Scientist: A tryptophan sits in one of the strands at this site on Protein ApaG, and the binder is a 71-residue minibinder.

The target sequence: MRSARSSSYKAGMSQNPVPPRLAADPEAALADAMEAAPRYEAITDDVTVVVRVFWLEDQSQPDEHHHAWAYHIRIENGGSETIQLLSRYWAITDGRGKTDHVHGDGVIGEQPVLAAGESFEYTSGVALPTPCGFMQGCYHMINPSSGARFEIAIPLFSLDSPHRLGLIH

The starting design: MSEEKKKELEKKIEEFRKFAKENGIDGKVFYEEEDGKAGQLIFRRKSDEKVIEKLRVMMIAILALFPFSFI

Folding the sequences together gives this model.
């Protein structure tokens, strides 16, 4: 059933009526999905964290309780001093209200140093046993010249999918 | 992951690395199939917004091919 899933997205968040893998121009369809993706922002001490969230239909098996999303994060140093990301914390809550906590050094094996005006971007993913949930957290930072440590907020963002209504039914 | 998906994933990773390098952007891809960890991308900001936007699309396309189980 080549495109049967696309017809089930009437109540979904996506503005993409054809999955990118089935589109005549998959890269253009993915770019459109990026532009339409939900965007969340938090600012802490002139440091901006922007999150965009993407439902991954082809990586998900809802009938087997596996729902996957990608998220893209940009961290921009709008301040005047150099900062460095040391570690991350996530609180990940599924649709049943169960919260898992993740602590880790860096992001993707990196502890980026951002001079004034610099930014860093990365993409990662998450899976839930439920068709919806949310994530929130913070990054632990240091000012390398002063040694001062501080946290910057990661905005709470929703993990929504077109299969939430099906499970409620 | 199927051999076909692995081959497609490797091709997209190579395209991403080549494009980033040609434009002076530090880009990385991490993938550990045996540990079940999701692939992740890191790069530093460049001034050319059009280049960055294309890299973002490539990053999502790469991630969409990973068998993701990491939180």
């Amino acid at each position: 059933m080549r495109s049967a899933r696309s017809s089930s997205y009437k109540a979904g968040m996506s503005q993409n009526p054809v999955p990118p893998r089935l589109a005549a121009d998959p890269e253009a369809a993915l770019a459109d999905a990026m532009e339409a993706a939900p965007r969340y922002e938090a600012i802490t001490d002139d440091v901006t964290v922007v999150v965009r969230v993407f439902w991954l239909e082809d990586q998900s098996q809802p009938d087997e309780h596996h729902h996957a999303w990608a998220y893209h994060i940009r961290i921009e140093n709008g301040g005047s001093e150099t900062i460095q990301l040391l570690s991350r914390y996530w609180a990940i809550t599924d649709g049943r209200g169960k919260t898992d906590h993740v602590h880790g050094d860096g992001v993707i094996g990196e502890q980026p140093v951002l001079a004034a005006g610099e930014s860093f971007e990365y993409t990662s993913g998450v899976a839930l046993p439920t068709p919806c949930g949310f994530m929130q957290g913070c990054y632990h930072m240091i000012n390398p010249s002063s040694g001062a440590r501080f946290e910057i907020a990661i905005p709470l963002f929703s993990l929504d999918s077109p299969h939430r209504l099906g499970l409620i039914h | 992951m199927s051999e076909e998906k692995k081959k497609e994933l490797e091709k997209k990773i190579e395209e991403f690395r080549k494009f980033a390098k040609e434009n002076g952007i530090d880009g990385k891809v991490f993938y550990e199939e045996e540990d079940g960890k999701a692939g992740q991308l890191i790069f530093r900001r460049k001034s050319d917004e059009k280049v960055i936007e294309k890299l973002r699309v490539m990053m999502i396309a790469i991630l969409a091919l990973f068998p993701f189980s990491f939180i």

How do they meet?

Colleague: Every structure and outcome here is computed, and none is measured in an assay. The binder's second helix lies against the target's L30, A31, M34 and the neighbouring strands. Its F30 touches target I108, and its K28 forms a salt bridge with target E110.

Scientist: What does Q40H do, in the binder's second strand?

Colleague: Predicted binding is unchanged. Glutamine only grazes the target's T123, and the histidine ring rests against it more fully, but that added contact brings no evident benefit. The starting design remains the incumbent.

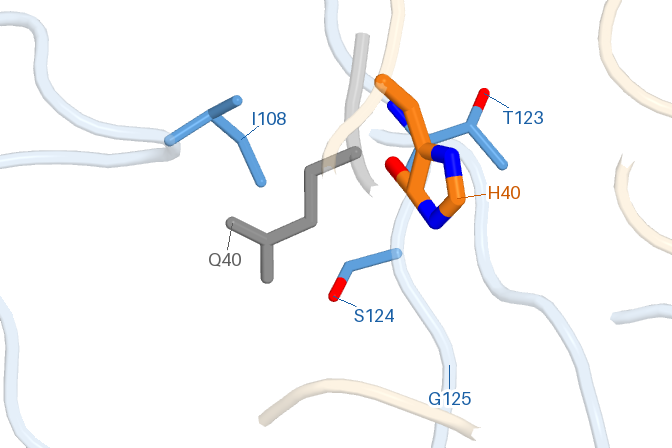
Q40H near target I108, T123, S124 and G125, with the old side chain gray, the new one orange and target residues blue. Here and below, any dashes link polar atoms that lie close in one sampled model; the text counts only contacts that most of the models share.

Scientist: And F68Q, in the binder's tail loop?

Colleague: It performs about the same in silico, so it is not kept. Phenylalanine lies against the target's G125, whereas glutamine just brushes target Q59. The aromatic ring seems dispensable here.

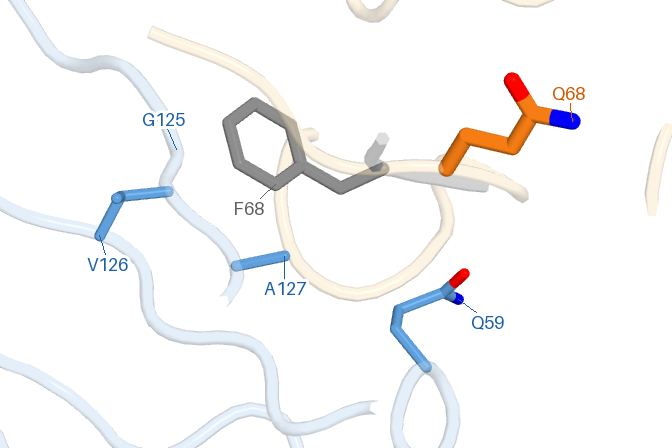
F68Q with target Q59, G125, V126 and A127.

Scientist: Back in the second strand, what about Q40T?

Colleague: That is predicted to strengthen binding, and it becomes the incumbent. In place of a glancing contact, threonine hydrogen-bonds to the target's T123, both backbone to backbone and through its side chain. Binder A38 also gains a backbone hydrogen bond to target S124. Threonine suits extended strands, so it plausibly helps the two chains pair.

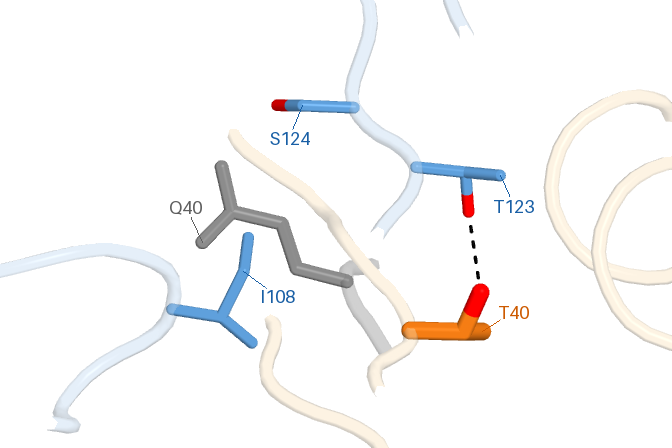
Q40T with target I108, T123 and S124.

Scientist: How does I60E fare, in the second helix?

Colleague: The modelled interface deteriorates sharply. Isoleucine nestles against the target's M34 and F54, while the glutamate variant cannot be placed reliably at all. Burying a charge against those nonpolar side chains is probably too costly.

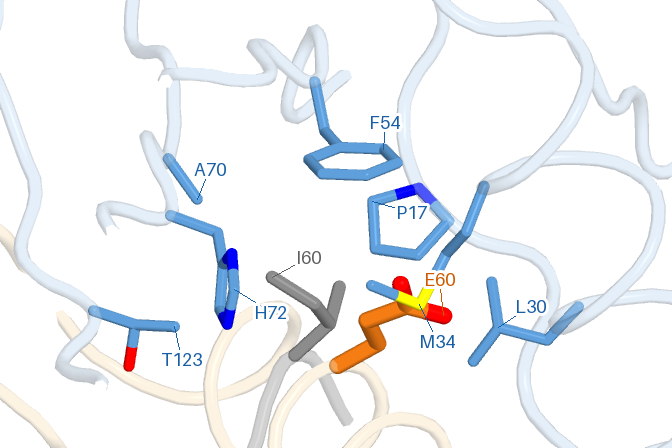
I60E laid onto the earlier design's pose, with target L30, M34 and F54 among the residues drawn.

Scientist: What about K54A, in the same helix?

Colleague: It underperforms in silico. Lysine lies against the target's E27, and alanine keeps no lasting contact. Binder V57 loses touch with E27 too, and the bond from binder A38 to target S124 goes, although binder R56 gains contact with target E121. Lysine's reach or its charge may matter beside that glutamate.

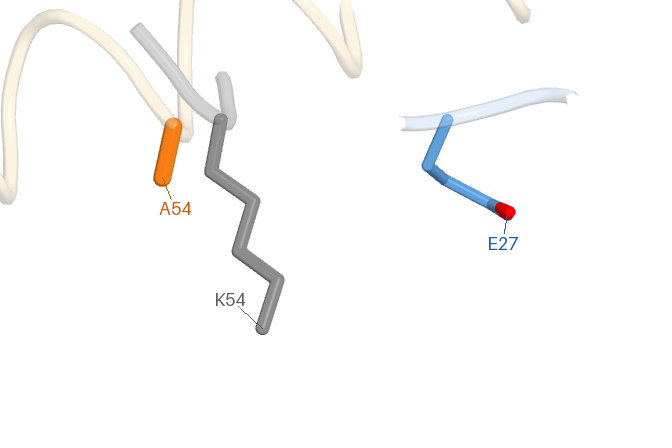
K54A with target E27.

Scientist: And L63M, further along the helix?

Colleague: Predicted binding stays level, and leucine is retained. Both side chains sit against the target's A70, T123 and S124. The variant adds a backbone hydrogen bond to target Q59, but exchanging one nonpolar side chain for another makes little difference.

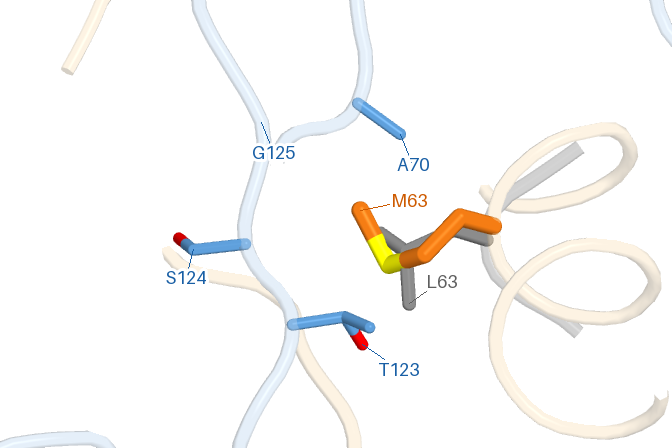
L63M with target A70, T123, S124 and G125.

Scientist: What happens with M58D, also in that helix?

Colleague: It is predicted to weaken binding greatly, leaving no trustworthy bound arrangement. Methionine has no steady contact with the target, so lost contacts don't explain it. Aspartate is a poor helix former and may disturb the binder's own fold.

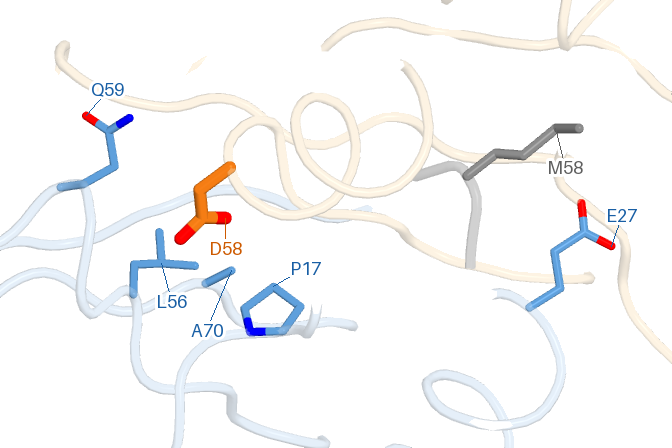
M58D laid onto the earlier design's pose, with target P17, E27, L56, Q59 and A70.

Scientist: How about S69Q, in the tail?

Colleague: The modelled interface is no better or worse. Serine skims the target's H66 and A127, and glutamine skims only A127. The longer polar side chain finds no firm partner, and serine stays.

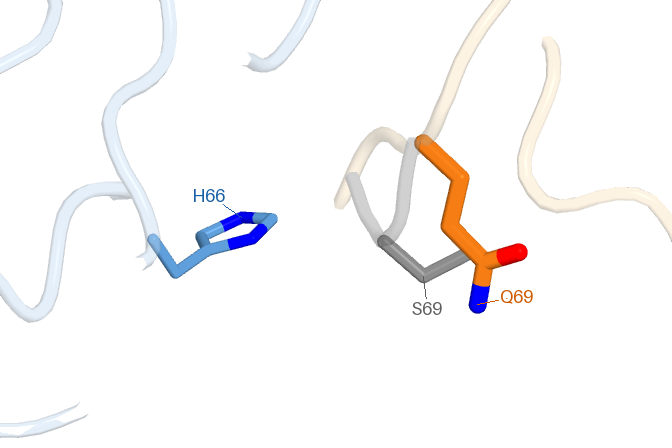
S69Q with target H66.

Scientist: What does K54F do in the second helix?

Colleague: Predicted binding is reduced. Phenylalanine still touches the target's E27, and binder R56 gains contact with target E121, but binder T40 loses some hydrogen bonding to target T123. Since alanine also falls short, bulk alone seems insufficient. Lysine's positive charge near E27 may be what counts, though no salt bridge appears.

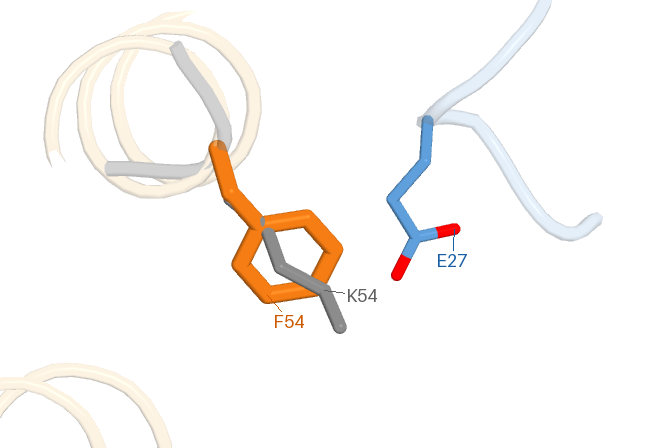
K54F with target E27.

Scientist: And A61P, within that helix?

Colleague: It underperforms badly in silico, and the binder has no dependable placement. Alanine makes no persistent contact with the target. Proline lacks the backbone NH that a helix needs, so it probably distorts the segment presenting binder I60.

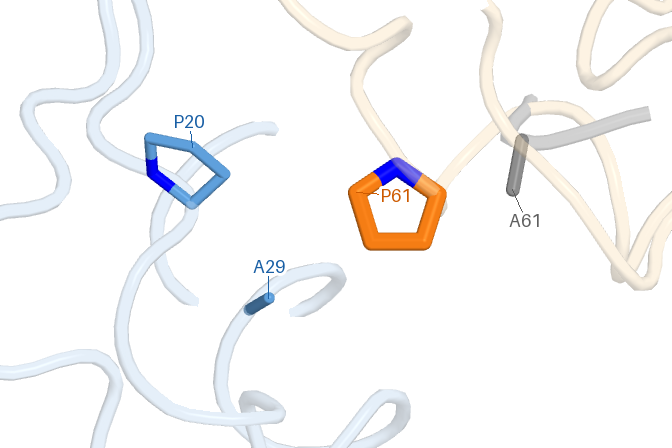
A61P laid onto the earlier design's pose, with target P20 and A29.

Scientist: What about R45K, in the loop after the second strand?

Colleague: This variant outperforms the incumbent in silico and replaces it. Arginine forms a salt bridge with the target's E118, while lysine holds no steady contact in this model, and binder I60 loses its contact with target M34. The positive charge is conserved, but the contacts don't account for the gain.

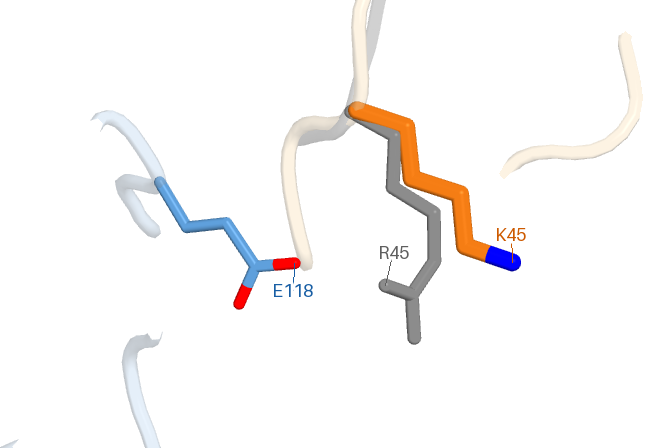
R45K with target E118.

Scientist: How does L63Q fare, back in the second helix?

Colleague: The modelled interface improves greatly, giving a new incumbent. Glutamine keeps leucine's contacts with the target's T123 and S124, touches A70, and adds a hydrogen bond to T123 and a backbone one to Q59. Methionine reaches the same residues without benefit, which suggests that the amide's bond to T123 matters.

The tail also settles in, with binder S69 against target G125 and V126, and binder F70 against target I108. Binder K37 no longer sits close to the like charge of target R88. Backbone bonds from binder A38 to target S124 and from binder A64 to target Q59 are given up.

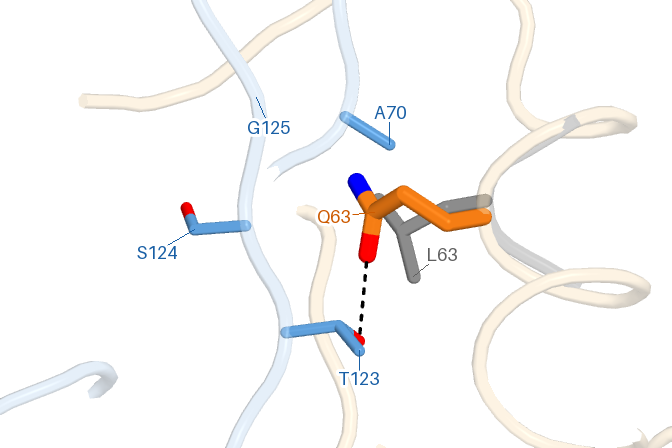
L63Q with target A70, T123, S124 and G125.

Scientist: And I71Q, at the binder's very end?

Colleague: It is predicted to weaken binding. Isoleucine fits among the target's W90, I92, V102 and V126, with backbone hydrogen bonds to R88 and G125. Of these, glutamine retains only V102 and G125, and binder L41 loses target I108. A polar amide is presumably a poor match for the greasy patch around that tryptophan.

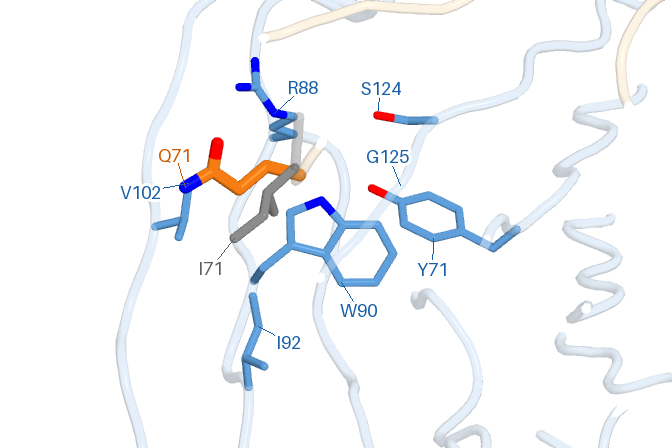
I71Q with target R88, W90, I92, V102 and G125 among the residues drawn.

Scientist: What does T40V do in the second strand?

Colleague: Predicted binding is reduced. Valine has nearly threonine's shape and preserves the backbone bonds to the target's T123, but the side-chain hydrogen bond disappears. Binder K28 and S69 also lose packing against target E110 and V126, respectively, despite some new contacts in and near the tail. The comparison suggests that threonine's hydroxyl contributes beyond its shape.

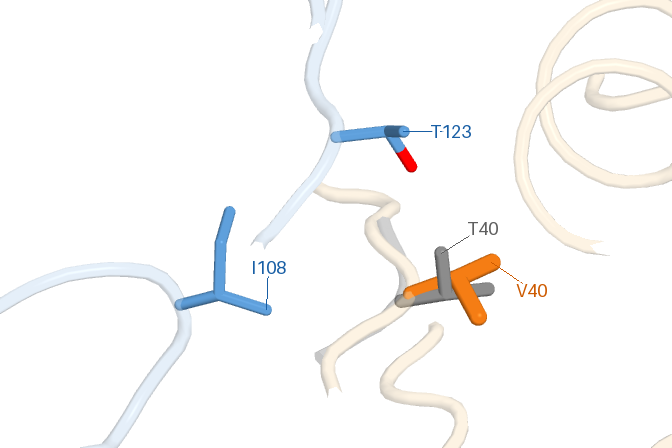
T40V with target I108 and T123.

Scientist: And its neighbour, with L41A?

Colleague: In silico it roughly ties with the incumbent, which stays. Leucine touches the target's I108, E110, F120 and Y122, and alanine keeps F120 and Y122. Binder A64 regains its backbone bond to target Q59. Leucine's extra reach seems to count for little.

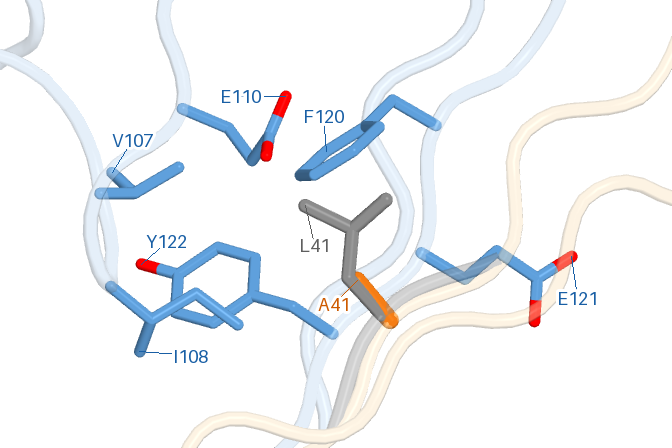
L41A with target I108, E110, F120 and Y122 among the residues drawn.

Scientist: How about S69P, in the tail?

Colleague: The modelled interface deteriorates. In this incumbent, serine hydrogen-bonds to the target's Q59 and lies against G125 and V126. Proline touches Q59, A68 and G125 but loses that bond, and binder I71 loses its backbone pairing with G125. Glutamine is tolerated here in an earlier design, so proline's rigid backbone may be the trouble.

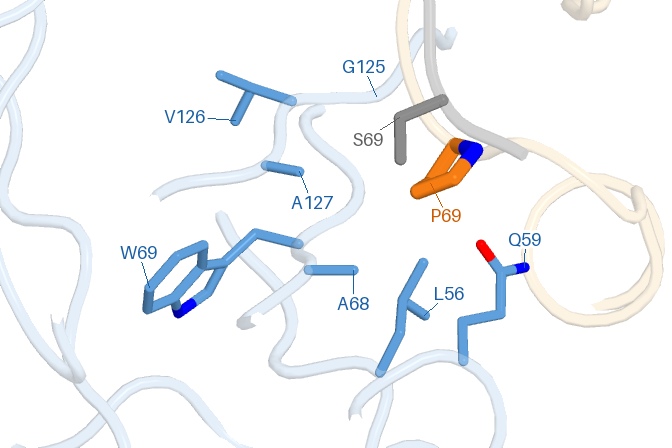
S69P with target Q59, A68, G125 and V126 among the residues drawn.

Scientist: What about I52Y, in the second helix?

Colleague: Predicted binding is essentially unchanged, so isoleucine stays. It only grazes the target's E121, and tyrosine finds no lasting partner. Binder R44 gains packing against target R74 and E121, while binder K45 loses it against target E118. The position looks peripheral.

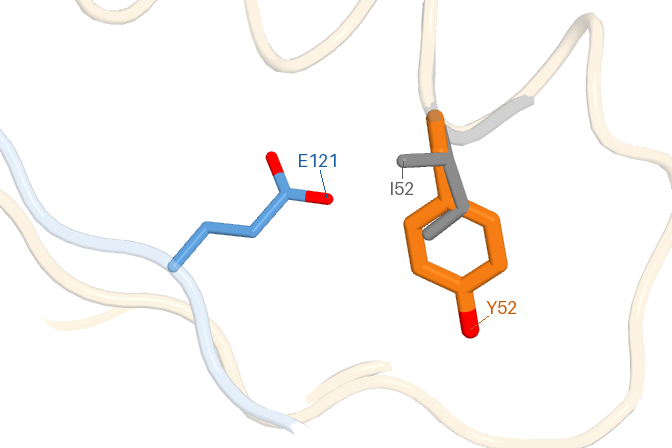
I52Y with target E121.

Scientist: Which design comes out best overall?

Colleague: The one carrying Q40T/R45K/L63Q. It far outperforms the starting design in silico, and its interface is modelled with confidence.

Its sequence: MSEEKKKELEKKIEEFRKFAKENGIDGKVFYEEEDGKAGTLIFRKKSDEKVIEKLRVMMIAIQALFPFSFI

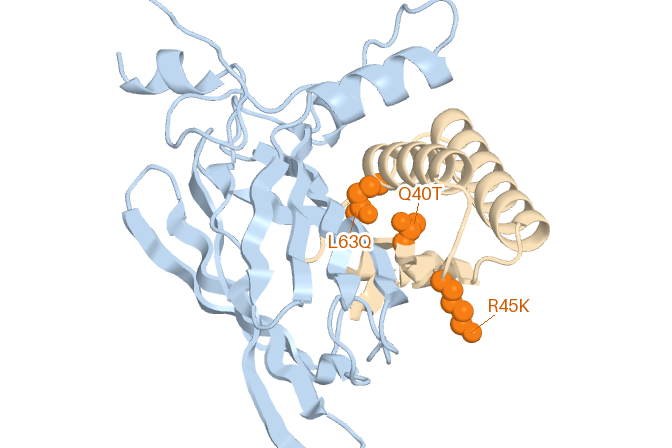
The whole final complex, with the target pale blue, the binder pale orange and the side chains that differ from the start as orange spheres.

Scientist: So what does this target want from a binder?

Colleague: The predictions favor a binder strand whose T40, I42 and R44 pair backbone to backbone with the target's T123, E121 and S119. They also favor polar side chains that hydrogen-bond to T123, namely threonine at binder position 40 and glutamine at 63. Nonpolar side chains suit binder position 60, against target L30, M34 and F54, and position 71, beside target W90.

Positive binder residues face the target's glutamates, with K28 at E110, R44 and R56 at E121, and K54 near E27. K45 is preferred to arginine and does bridge to target E118 in the final model, though that contact varies between models. Binder positions 41, 52 and 68 tolerate the replacements tried.

The predictions argue against glutamate at binder position 60, glutamine at 71, valine at 40, and alanine or phenylalanine at 54. They also disfavor proline at 69, and aspartate at 58 or proline at 61, where the helix appears vulnerable even without steady contact with the target.